Designing a nanobody against a metal-sulfur cluster assembly factor

A tryptophan on a helix is the landmark of this site on a metal-sulfur cluster assembly factor from Pallidibacillus. Phenylalanines lie nearby, along with a proline-bearing loop and several acidic side chains. Every structure and every verdict on binding below comes from computation, not measurement.

Target: MTIEDKIYEELKFVFDPEFGVSIVDLGYIYQLHVDEQYNVKITMTCISESVQIQDWLKSGVEFAVASVDGIKSVTVELVSEPKWNPSMMKKSIKNELIGIKEK

Starting nanobody: QVQLVESGGGLVQPGGSLRLSCAASGFTVEDAQMYWVRQAPGKGPEWLSHMPAKSDRTKYTDSVKGRFTISRDNAKNTLYLQMNSLKPDDTAVYYCVAATQGRLPKAYWGQGTQVTVSS

The predicted pose of the binder on its target:
């Protein structure tokens, strides 16, 4: 497993508090970069405009990444571009959350 | 119905100790990812510790390593946080967080318990 794979395994357990769903499954992680000194930069988004929820998520991502042995530092950047949309969700989660079927 | 109830907070002097409990119902603590998170007034939330599902590989944020210990009692379906060498900076509301596993994982958290470290 690469260091990036290990980071993603930890990120699976960071949940959006409004949806109760992993931020990996929601498609919030736009970019993960690890340099040669094991400094990590995460570029991510979230659906909520609430500063409280944004802070919750940033803190959870920082904790998750720092939990991987060998990581030197973590920087998390919340971005609004590209704008998040439902197609970014893992397909199986999208079906469960959106309540597919009706008519 | 899933519930998490934190308890054990209170007022303690610097250097003191407290043990927080998180009694869980509606799911098995051993089968969930369990965390402690705190929020101090005027600060963002800080995730402190992780007890993985079916594992004793605990993890801690740097600010609490060596002072705090997360543990799980599966017979009582309860998560604990032992806090030693408490500092005024540890003053916060402490939350227990559960992330259940499965095809659609869900997160739950309790009401929080207040810890105040003051002379």

Numbering runs sequentially along each chain, without an antibody scheme. All edits are to the nanobody, and each design is compared with the baseline, the best design so far.

Do Tyr35 to Phe in CDR1 and Ala107 to Tyr in CDR3 help, hurt or make no difference? They help predicted binding. Position 35 gives up its hydrogen bond to the backbone of target Phe13 and now only grazes that residue. Where Ala107 simply touched target Phe15, tyrosine bonds to the backbone of Phe13 and Phe15 and lies against Phe15 and Trp56. A ring with a hydroxyl plausibly suits this mix of aromatics and exposed backbone, though the gain belongs to the pair. Both edits enter the baseline.

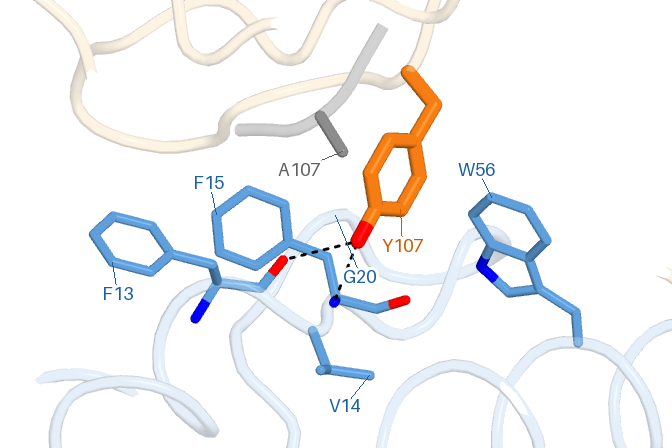
Ala107 to Tyr, with the old side chain gray, the new one orange and target residues, including Phe13, Phe15 and Trp56, blue. Throughout, dashed lines are the polar contacts of just the one model drawn; the description keeps to bonds found in a majority of the models.

Do Phe35 to Asp and, in CDR3, Arg103 to Tyr leave affinity intact? No, predicted affinity drops sharply, and no reliable binding arrangement emerges. Tyrosine cannot keep Arg103's salt bridge to target Glu96, and aspartate brings a charge near the nonpolar target Phe13. Either could be responsible.

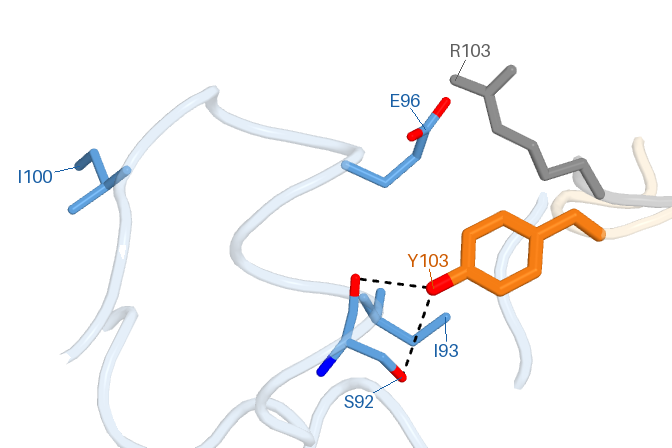
Arg103 to Tyr, with target Ile93, Glu96 and Ile100.

Could Tyr107 to Arg cost the binder some grip? Yes, the modelled grip loosens greatly, leaving the binder's placement uncertain. A flexible, charged side chain is probably a poor substitute for the ring that rested against target Phe15 and Trp56.

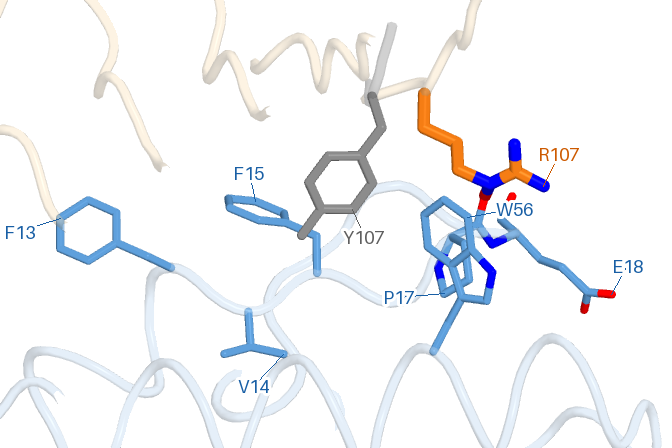
Tyr107 to Arg, with target Phe13, Phe15 and Trp56.

After Lys59 to Gln in CDR2, does the binder attach better? No, it is predicted to attach far less well, with no dependable model of the complex. Lys59 touches only target Ser67 in this baseline, too little to explain the loss. Its charge may matter, since it paired with target Glu10 in the starting design.

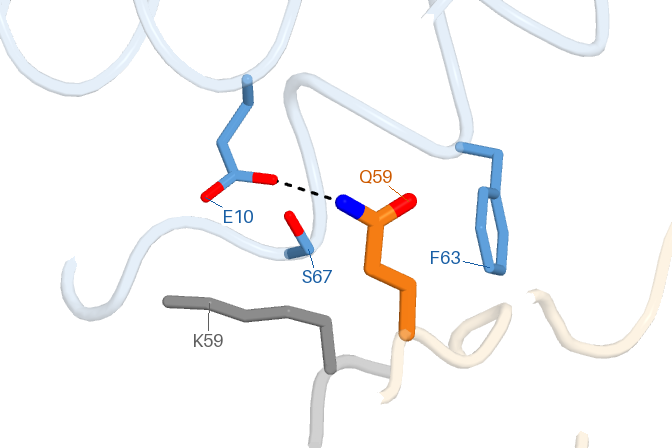
Lys59 to Gln, with target Glu10, Phe63 and Ser67.

How would you rate His50 to Ile with Lys59 to Asn, both in CDR2? They hurt predicted binding badly, and the binder finds no convincing position. The histidine ring that lay against target Phe13 and Phe63 is removed together with the lysine's charge and reach, so their effects cannot be separated.

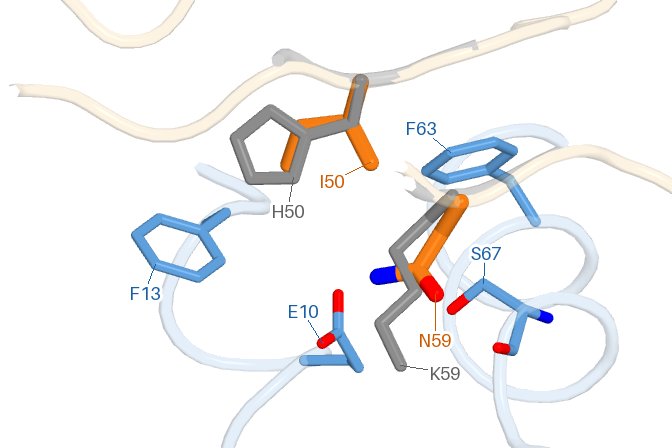
His50 to Ile and Lys59 to Asn, laid onto the earlier design's pose, with target Glu10, Phe13, Phe63 and Ser67.

Does affinity survive Gln33 to Asn in CDR1? Yes, and predicted affinity actually rises a great deal. Both amides touch target Phe13, but with the shorter one, binder His50 gains contact and a hydrogen bond with target Glu10. Trimming the side chain may let the neighboring CDR2 settle more closely. This design becomes the baseline.

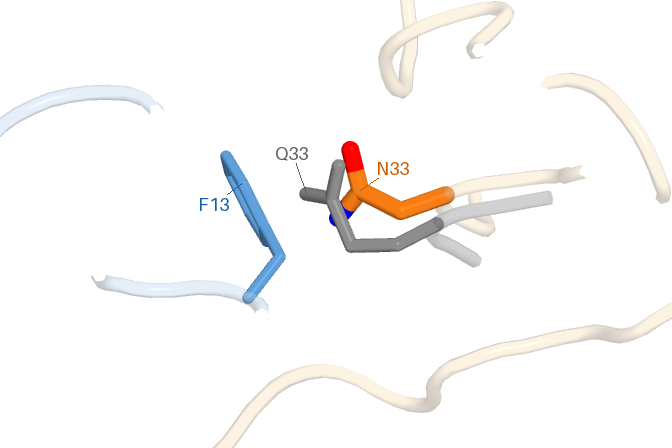
Gln33 to Asn, with target Phe13.

Might Ala99 to Phe in CDR3 weaken the binder's hold? No, the computed hold tightens. The ring keeps alanine's contact with target Phe15 and extends to Gly20, whose lack of a side chain probably leaves room for it. Elsewhere, binder Pro52 meets target Phe13, Tyr107 reaches Pro17, and Lys65 forms a salt bridge with Asp69. Binder Phe35 and Arg103 lose their contacts with Phe13 and Glu96, respectively. Phe99 is carried forward.

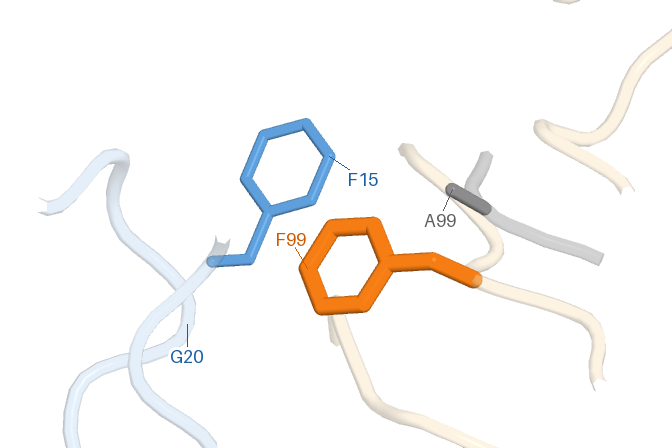
Ala99 to Phe, with target Phe15 and Gly20.

Is attachment any better after Tyr107 to Gln? No, it is predicted to be much worse. Tyrosine now bonds to the backbone of target Phe15 and touches Phe15, Pro17 and Trp56, while glutamine keeps only Pro17. Binder Trp47 and Lys65 also lose polar links, suggesting that the ring helps seat the whole interface.

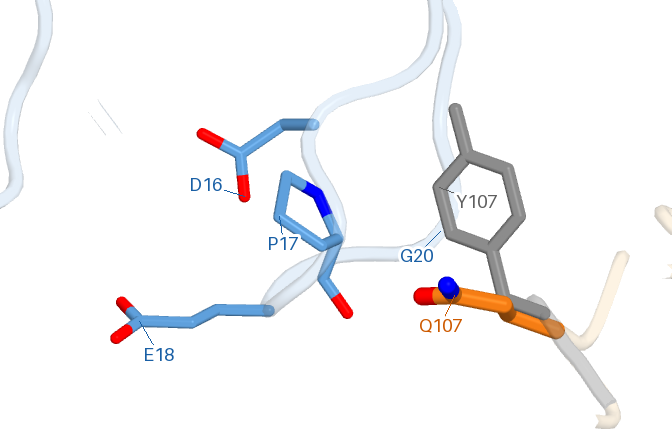
Tyr107 to Gln, with the old binder laid onto the new pose beside target Asp16, Pro17, Glu18 and Gly20.

Is His50 to Arg with Lys59 to Gln helpful, harmful or neutral? The pair harms predicted binding. Arginine still touches target Phe13 and Phe63 but lacks histidine's hydrogen bond to Glu10. Glutamine bonds to Glu10 instead, and trades Ser67 for Phe63. Binder Asn33 and Pro52 come away from Phe13, and Thr61 from Phe63, so replacing the hydrogen bond apparently does not preserve the fit.

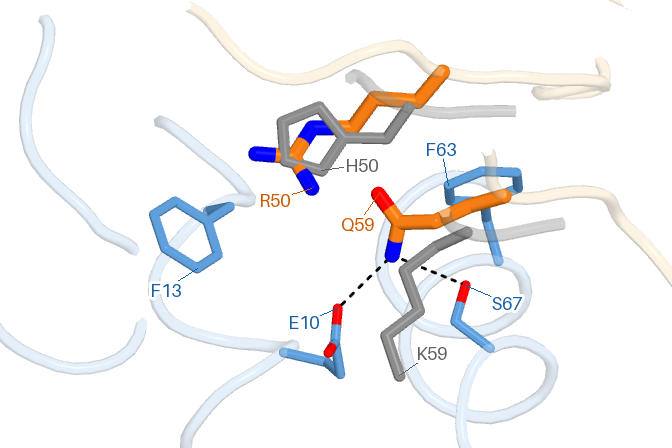
His50 to Arg and Lys59 to Gln, with target Glu10, Phe13, Phe63 and Ser67.

Does Tyr107 to Ala preserve affinity? No, predicted affinity falls steeply. Alanine merely brushes target Asp16, Pro17 and Gly20, without the backbone bond or the Trp56 contact, and the binder moves on the target. Restoring the starting residue on its own shows how much this baseline depends on the tyrosine.

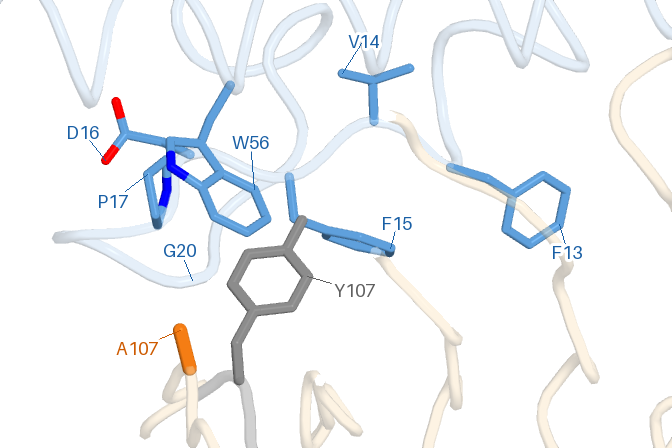
Tyr107 to Ala, with target Phe15, Asp16, Pro17, Gly20 and Trp56.

Could His50 to Pro with Phe99 to Leu loosen the grip? Yes, the predicted grip is far weaker, and the complex cannot be modelled with confidence. Proline cannot donate a hydrogen bond to target Glu10 and may distort the binder's strand, while leucine offers no flat ring to target Phe15 and Gly20. Neither edit can be singled out.

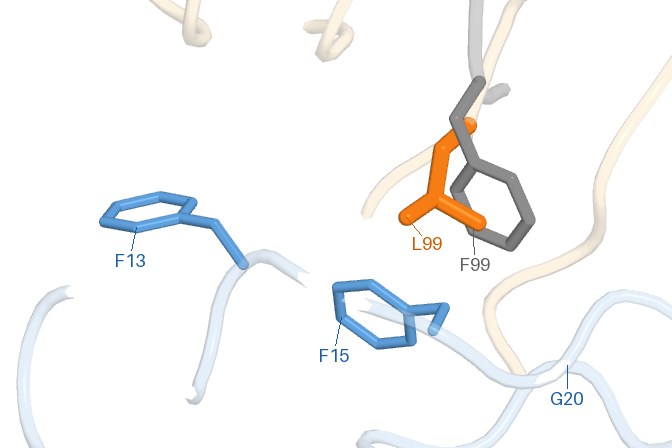
Phe99 to Leu, with target Phe13, Phe15 and Gly20.

Would you expect better attachment after Tyr107 to Asn? The computed attachment is much poorer. Asparagine touches target Pro17 and bonds to its backbone, but leaves Phe15 and Trp56. Although binder Phe99 picks up Trp56, Lys65 loses its links to target Ala66 and Asp69. A backbone hydrogen bond alone seems insufficient here.

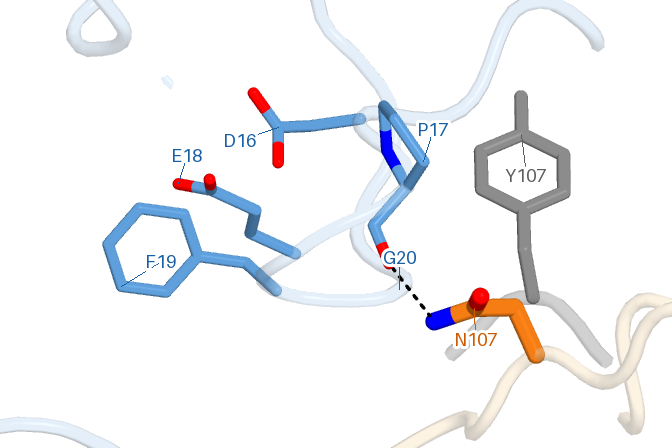
Tyr107 to Asn, with the old binder laid onto the new pose beside target Asp16, Pro17, Phe19 and Gly20.

How does Tyr107 to Arg rate now that Asn33 and Phe99 are present? It hurts predicted binding severely. This time arginine lies against target Pro17 and Trp56, but it misses both the contact and the backbone bond with Phe15. Binder Arg103 regains its salt bridge to target Glu96 while Lys65 loses its own to Asp69. Length appears to be no substitute for tyrosine's shape.

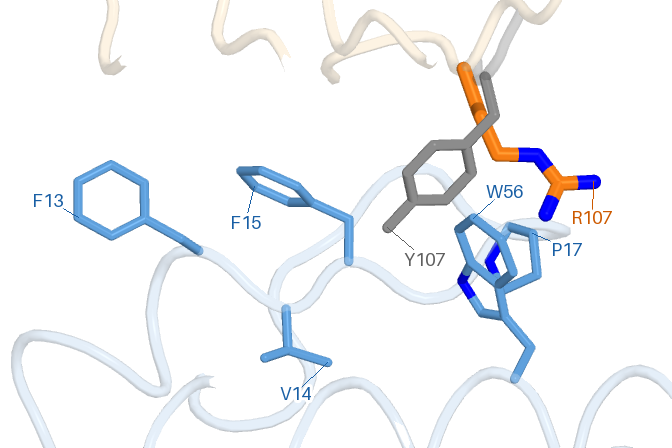
Tyr107 to Arg, with target Phe15, Pro17 and Trp56.

Is affinity intact after Asn33 to Trp? No, modelled affinity drops a long way. Tryptophan still touches target Phe13, and binder Pro105 gains Gly20, but Pro52 leaves Phe13, Val97 leaves Trp56, and the Lys65 salt bridge breaks. Bulk here probably disturbs the seating, consistent with asparagine also outperforming the longer glutamine.

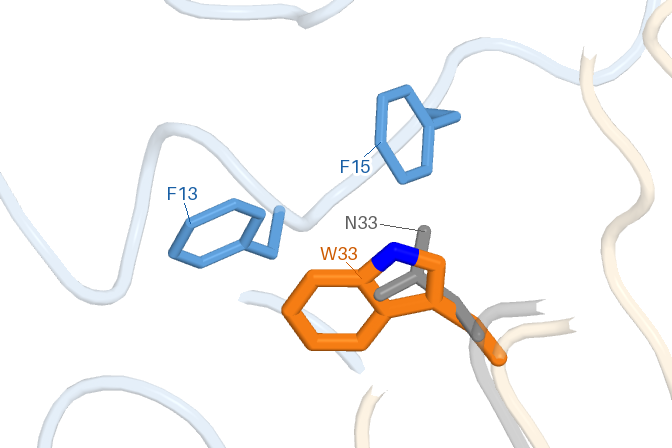
Asn33 to Trp, with target Phe13 and Phe15.

Might Pro105 to Gly with Tyr107 to Glu, both in CDR3, cost some grip? Yes, the predicted loss is large, and no trustworthy placement remains. Pro105 only skims target Gly20, but glycine may slacken the loop. Glutamate replaces the ring with a negative charge near a target loop that already carries Asp16 and Glu18. Both could contribute.

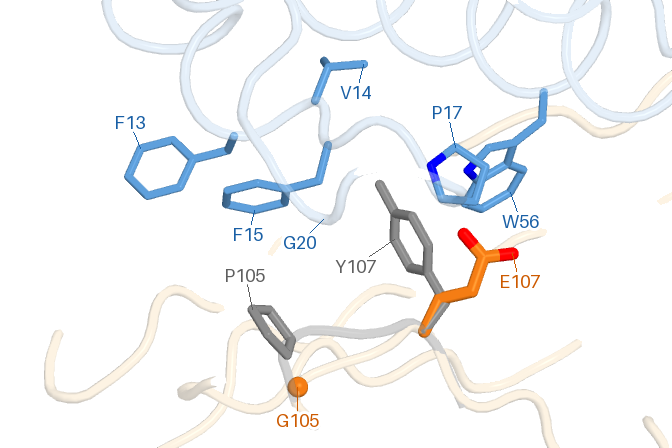
Pro105 to Gly and Tyr107 to Glu, laid onto the earlier design's pose, with target Phe15, Pro17, Gly20 and Trp56.

Does the binder attach better after Tyr107 to Leu? No, predicted attachment is far weaker. Leucine retains target Pro17 and Trp56 but loses Phe15 and cannot bond to its backbone. Framework residues Val37 and Pro45 also slip off Trp56, and Trp47 loses its hydrogen bond to it. Nonpolar bulk alone does not seem to be enough.

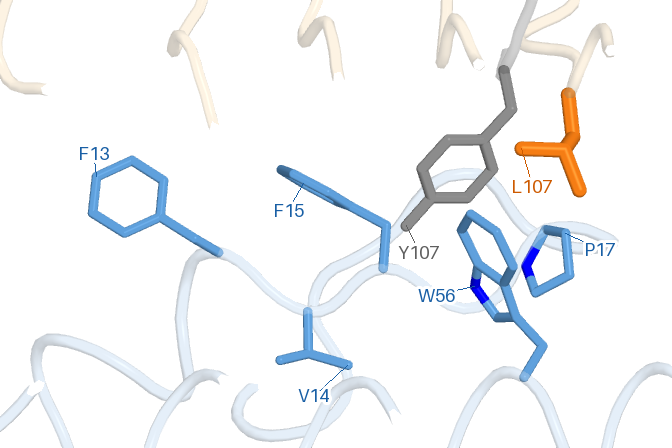
Tyr107 to Leu, with target Phe15, Pro17 and Trp56.

The best design overall combines Gln33 to Asn, Tyr35 to Phe, Ala99 to Phe and Ala107 to Tyr. It is predicted to bind far better than the start, with a confidently modelled interface.

Final nanobody: QVQLVESGGGLVQPGGSLRLSCAASGFTVEDANMFWVRQAPGKGPEWLSHMPAKSDRTKYTDSVKGRFTISRDNAKNTLYLQMNSLKPDDTAVYYCVAFTQGRLPKYYWGQGTQVTVSS

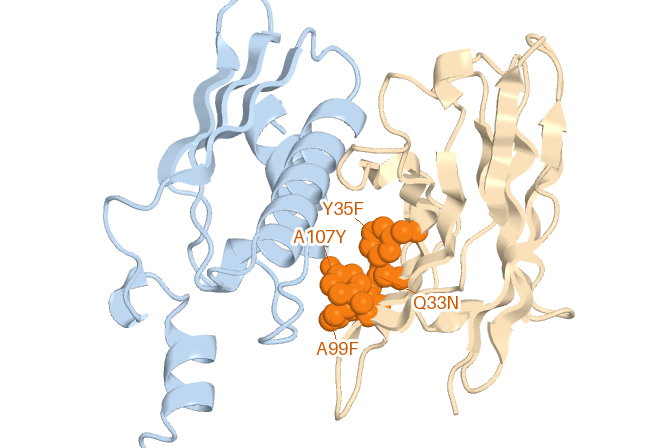
The final complex, with the target pale blue, the binder pale orange and side chains that differ from the start as orange spheres.

For this target, the predictions favor a binder that covers Phe13, Phe15, Trp56 and Phe63 with closely fitted side chains. Binder position 107 does best with tyrosine, which spans target Phe15, Pro17 and Trp56 while bonding to the Phe15 backbone. Position 99 benefits from an aromatic ring against Phe15 and Gly20, and position 33 from a short amide beside Phe13. The predictions also support keeping His50 and Lys59 near target Glu10, though histidine was never replaced alone.

Much of the remaining interface comes from the binder's framework, which was not edited. Val37, Pro45, Trp47 and Trp109 surround target Trp56, Trp47 and Thr61 meet Phe63, and Lys65 pairs with Asp69. The predictions discourage bulk at 33, neutral amides at 59, and small, charged, amide or purely aliphatic replacements for Tyr107.